Q: The target is an HNH endonuclease, or possibly one domain of it: MSERECRRLLAVRSEAFCERCTRWGRLTLHHRLKRSQGGLWTPDNCVLLCGHGTAGCHGWIEHHPQRAEAEGWHVRPWQDPAEVPVLYRGNEWSLLTTEGTRERLRENPQRFPPAPEGGPVQ

The starting design is a 70-residue minibinder: QKLESIKGMSPSMQIKRIISLYFIEQNGDLDTLYSLYENNPELSAAVNAGDEDAVLAMAAEKLKKHAEEQ

Where do they meet?

A: The binder's first two helices lie against target loops bearing Glu15, Ala16, Phe17, Trp24, Gly25 and Arg26, beside a target helix carrying Ala11 and Val12. No binder here has been made or tested, so structures and outcomes alike are predictions.

Q: With the best design so far as each trial's template, would S20Y, I24D and D31R make binding worse or better?

A: Much worse, in the prediction, with no reliable placement on the target. Binder Ser20 had hydrogen-bonded to the target's Trp24 and Glu15 backbone, and binder Ile24 covered target Ala11 and Val12. Bulk and charge probably suit those spots poorly, though no mutation is isolated.

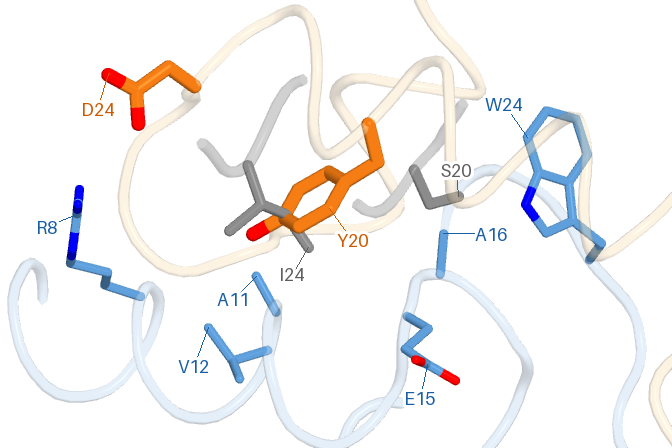
S20Y and I24D overlaid on the earlier pose near target Ala11, Val12, Glu15 and Trp24, with old side chains gray, new ones orange and target residues blue. Each close-up shows one of several predicted models, with close polar atoms joined by dashes; the text follows the consensus of the predictions, so the two can differ.

Q: What do R17W and Y37S do to the starting design?

A: They greatly impair predicted binding. Tryptophan hydrogen-bonds to target Glu15 but lacks arginine's salt bridge and its contact with target Phe17. Serine offers target Trp24 less surface than tyrosine, and the binder shifts.

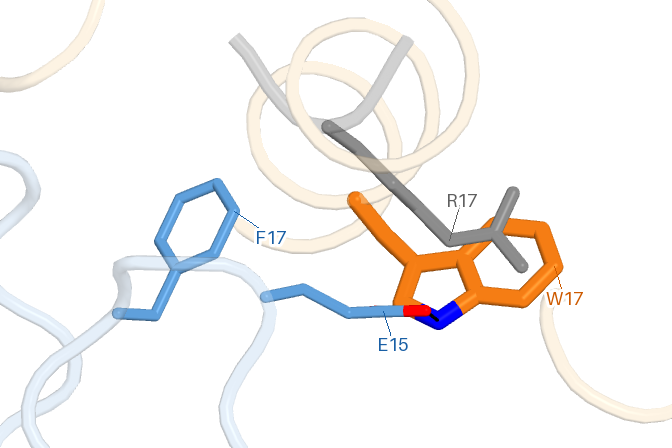
R17W beside target Glu15 and Phe17.

Q: True or false: G28V with L30Q would favor binding.

A: False; the pair is expected to weaken it. Binder Leu30 rested against target Ala11 and Ala16, whereas glutamine turns to the backbone of target Gly25 and Leu27, perhaps a poor trade for hydrophobic contact. Binder Val28 finds no lasting partner.

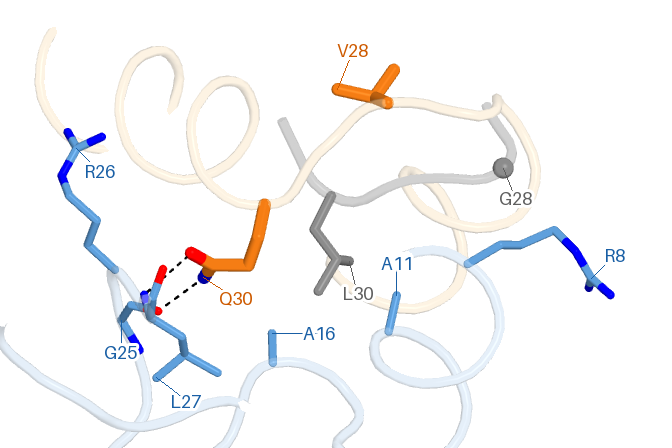
L30Q and G28V near target Arg8, Ala11, Ala16, Gly25 and Leu27.

Q: Is L21R a gain, a loss or a wash?

A: A predicted gain, and it becomes the template. Leucine only leaned against target Glu15; arginine keeps that contact and adds a salt bridge, the likely benefit. Binder Ile19 and Leu33 also reach target Trp24.

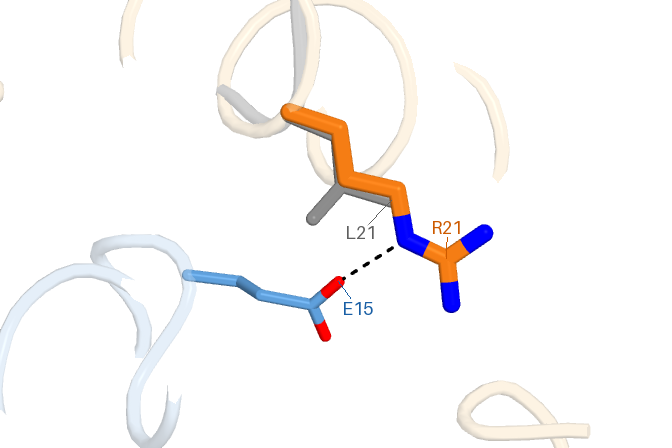
L21R beside target Glu15.

Q: Would I6Q, L33V and Y34E make binding worse or better?

A: Far worse, as modelled. Binder position 6 stays unengaged and Val33 still meets target Trp24. Glutamate removes the ring lying over target Gly25 and Arg26, and its hydrogen bond goes to the backbone of Arg26 instead of Leu27. The binder moves, and its Glu38 loses a salt bridge to target Arg26.

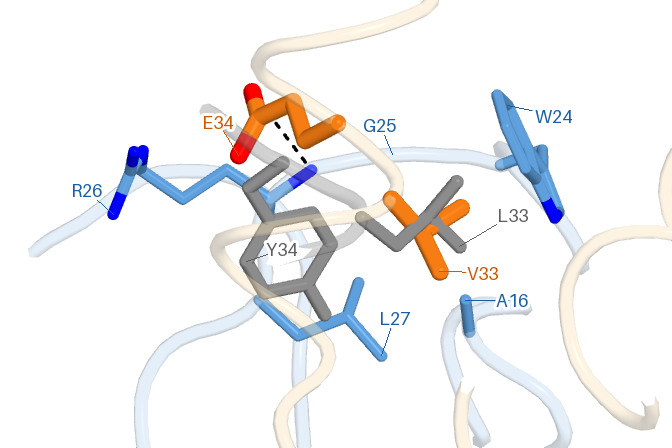
Y34E and L33V near target Trp24, Gly25, Arg26 and Leu27.

Q: How do K7F, S20V and S35D affect binding?

A: They impair it, by the prediction. Binder Asp35 pairs with target Arg26, while Phe7 finds no partner. Valine cannot make the two hydrogen bonds of binder Ser20, which may explain why the binder shifts.

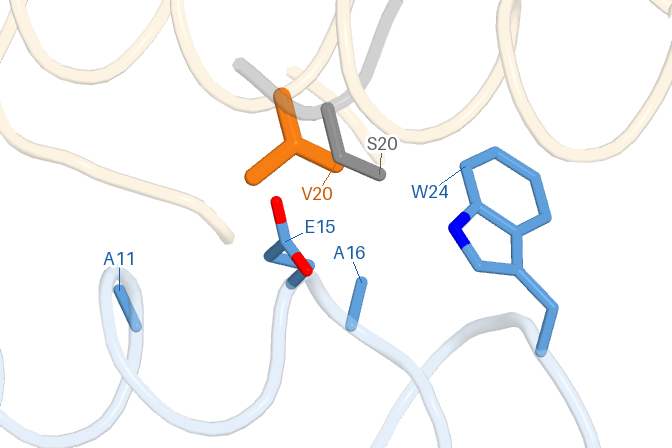
S20V near target Glu15 and Trp24.

Q: True or false: R17L with Y34E would favor binding.

A: False; predicted binding falls sharply. Leucine still touches target Glu15 and Phe17 but forfeits the salt bridge. Binder Glu34 gains one with target Arg26, yet leaves Gly25 and Leu27. The new charge pair apparently cannot offset the losses.

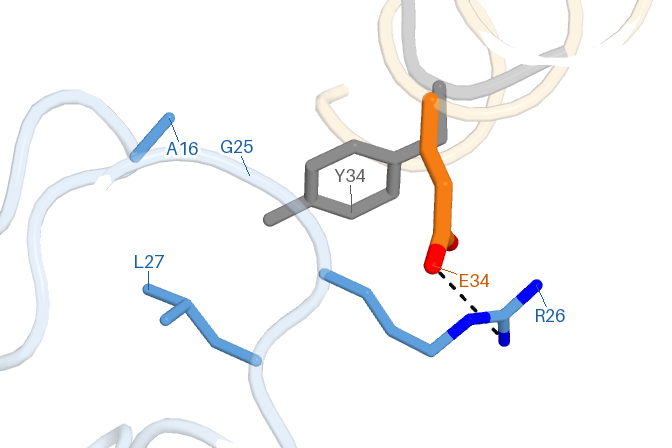
Y34E near target Gly25, Arg26 and Leu27.

Q: Y37N and V47D: gain, loss or wash?

A: A large predicted loss. Both original side chains touched target Trp24. Asparagine still does, but aspartate drops away. That broad ring probably prefers hydrophobic neighbors.

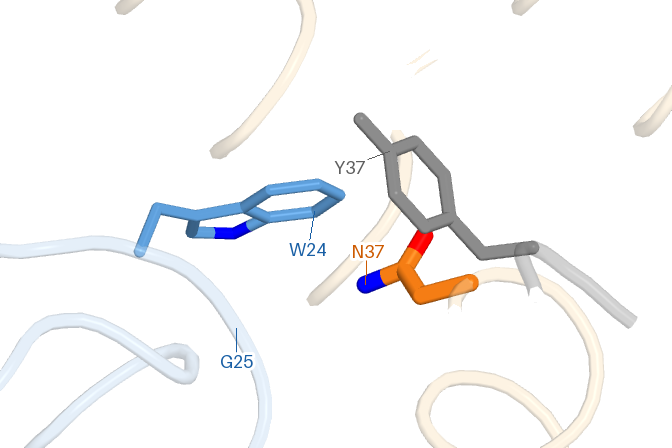
Y37N beside target Trp24 and Gly25.

Q: Would K16M, R21I and G28D leave the binder worse or better?

A: Much worse, computationally. Binder Asp28 gains a salt bridge to target Arg8, but isoleucine gives up the one to target Glu15. Methionine loses contact with target Phe17 and a backbone hydrogen bond to target Trp24, and the binder shifts.

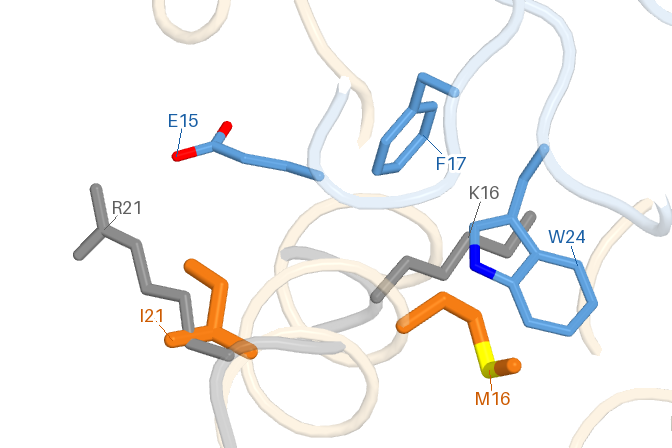
K16M and R21I near target Glu15, Phe17 and Trp24.

Q: What does K16I do alone?

A: It weakens predicted binding. Like methionine, isoleucine touches target Trp24 but loses Phe17 and the backbone hydrogen bond. Binder Ser20 also lets go of target Glu15, so position 16 may help seat this helix.

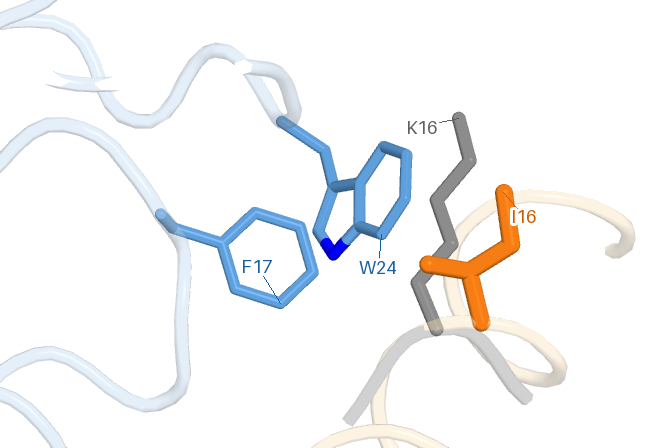
K16I beside target Phe17 and Trp24.

Q: True or false: I19Y with V47L would favor binding.

A: False; the model disfavors it. Tyrosine keeps contact with target Trp24, but leucine only grazes it, and binder Lys16 loses its hydrogen bond there. Larger side chains may crowd this area.

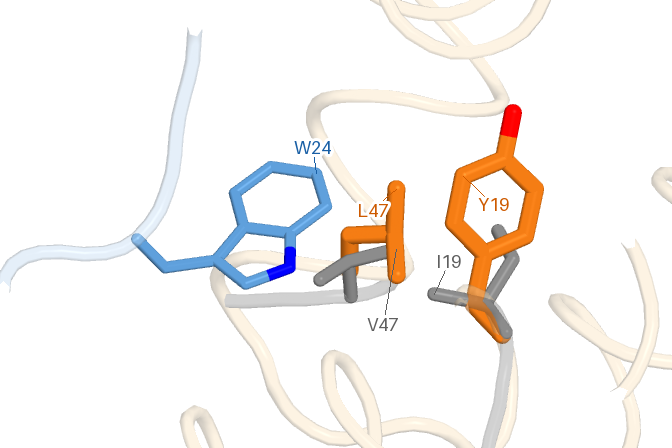
I19Y and V47L around target Trp24.

Q: S20L by itself: gain, loss or wash?

A: A heavy predicted loss, leaving no trustworthy bound arrangement. Together with the tyrosine and valine trials, this suggests that the space between target Glu15 and Trp24 needs a small hydrogen-bonding side chain.

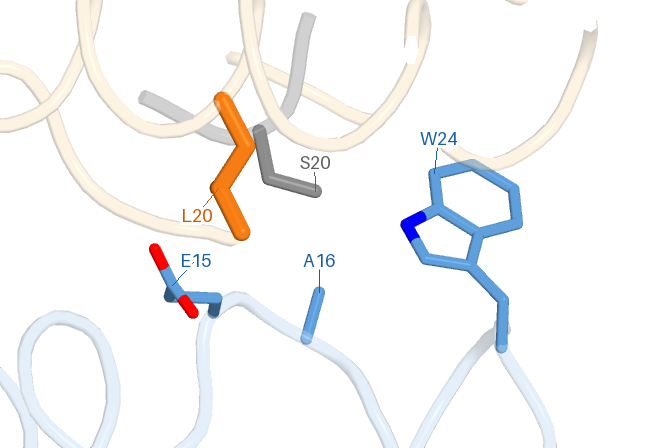
S20L near target Glu15, Ala16 and Trp24.

Q: Would L30F, Y37F and E38H make binding worse or better?

A: Far worse, the prediction says. Both phenylalanines keep their predecessors' partners, target Ala11 and Ala16 for one and Trp24 for the other. Histidine drops the salt bridge to target Arg26, although binder Asp31 gains one. The contacts don't fully explain so large a decline.

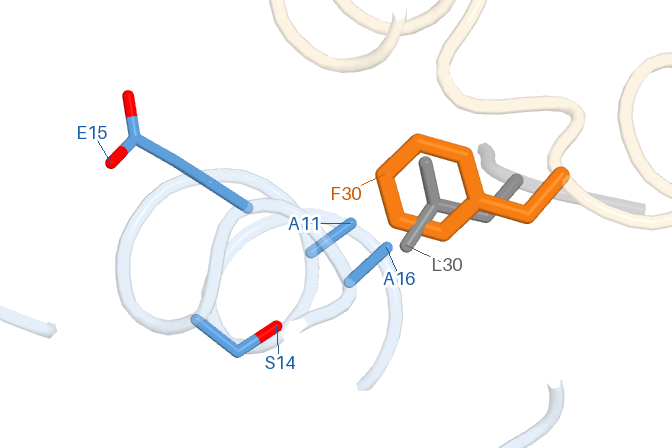
L30F near target Ala11 and Ala16.

Q: What do K16Q and Y34M do?

A: They enhance predicted binding and join L21R in the template. Glutamine preserves lysine's contacts with target Phe17 and Trp24. Methionine gives up the hydrogen bond to target Leu27 but spans Trp24, Gly25 and Arg26, and binder Asp31 pairs with that arginine. Either mutation could be responsible.

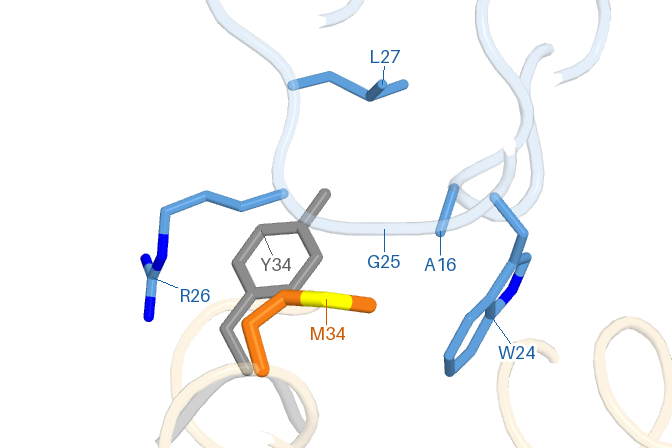
Y34M near target Trp24, Gly25, Arg26 and Leu27.

Q: True or false: L3F, M34F and S35D would favor binding.

A: True, as computed, and all three carry forward. Binder Phe3 reaches target Val12 and Glu15, where leucine had no stable contact. Binder Phe34 adds target Ala16 to methionine's partners, and Asp35 forms a salt bridge with target Arg26. S35D also appeared in a losing combination, so its own share is uncertain.

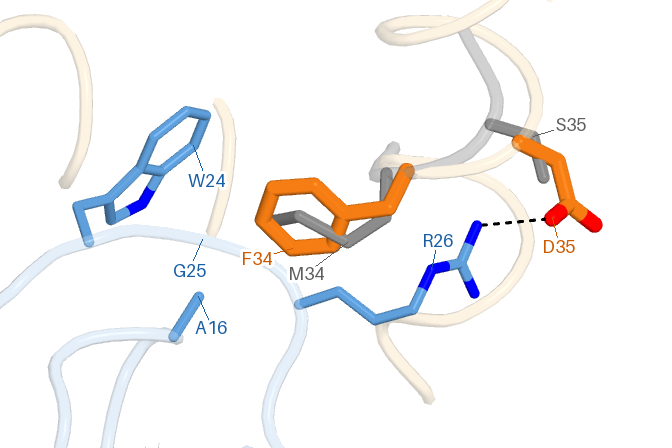
M34F and S35D near target Ala16, Trp24, Gly25 and Arg26.

Q: K2R and E38D: gain, loss or wash?

A: A predicted wash, so the template stays. Binder position 2 only brushes the target either way, and aspartate keeps the salt bridge to target Arg26, suggesting that charge matters more than length.

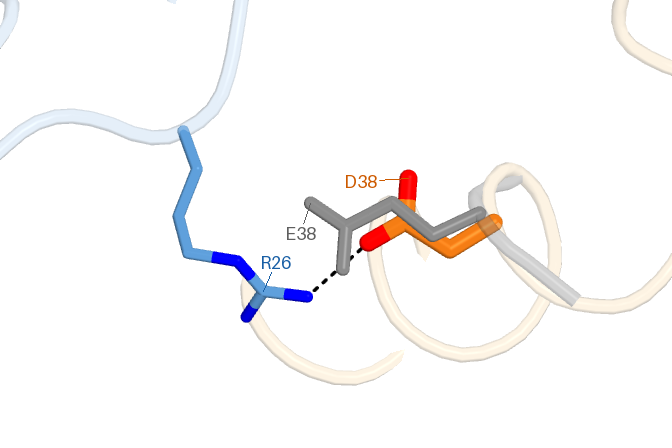
E38D beside target Arg26.

Q: Would F34M and M58L make binding worse or better?

A: Neither, to judge by the prediction, and the template is unchanged. Methionine loses target Ala16 but keeps Trp24, Gly25 and Arg26, while binder position 58 stays off the interface. A ring at binder position 34 seems optional.

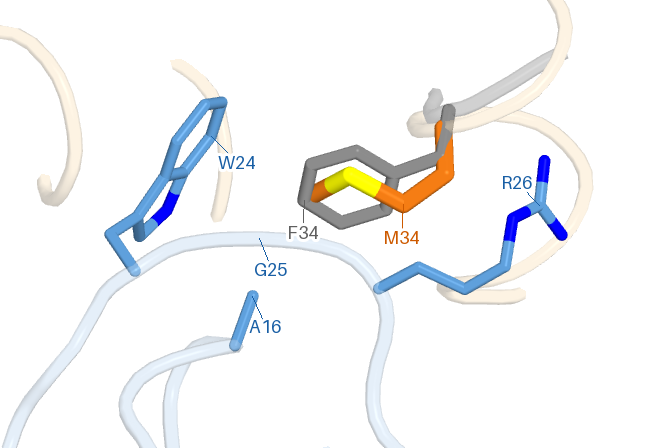
F34M near target Ala16, Trp24, Gly25 and Arg26.

Q: Which design is best overall?

A: The one carrying L3F, K16Q, L21R, Y34F and S35D, predicted to bind far better than the start, with a confidently modelled interface: QKFESIKGMSPSMQIQRIISRYFIEQNGDLDTLFDLYENNPELSAAVNAGDEDAVLAMAAEKLKKHAEEQ

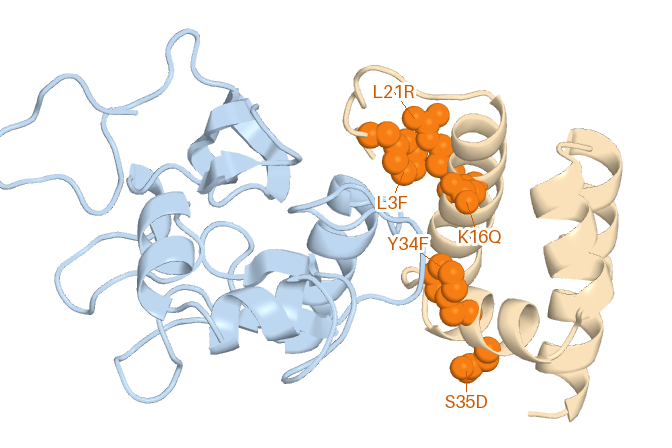
The final complex, with the target pale blue, the binder pale orange and side chains that differ from the start as orange spheres.

Q: What does this target want from a binder?

A: The predictions favor Arg17 and Arg21 on the binder pairing with target Glu15, and small, polar Ser20 linking that residue's backbone to target Trp24. Around Trp24 they favor a long polar side chain at binder position 16, Ile19, Tyr37, and phenylalanine or methionine at 34. Hydrophobic Phe3, Ile24 and Leu30 on the binder cover the target's Ala11, Val12 and Ala16 patch, and acids at binder positions 35 and 38 suit target Arg26.

They disfavor larger hydrophobic residues at binder position 20 and isoleucine at 16. Less certainly, since the mutations came in groups, they argue against removing either arginine, putting glutamate at 34, or making the hydrophobic contacts polar.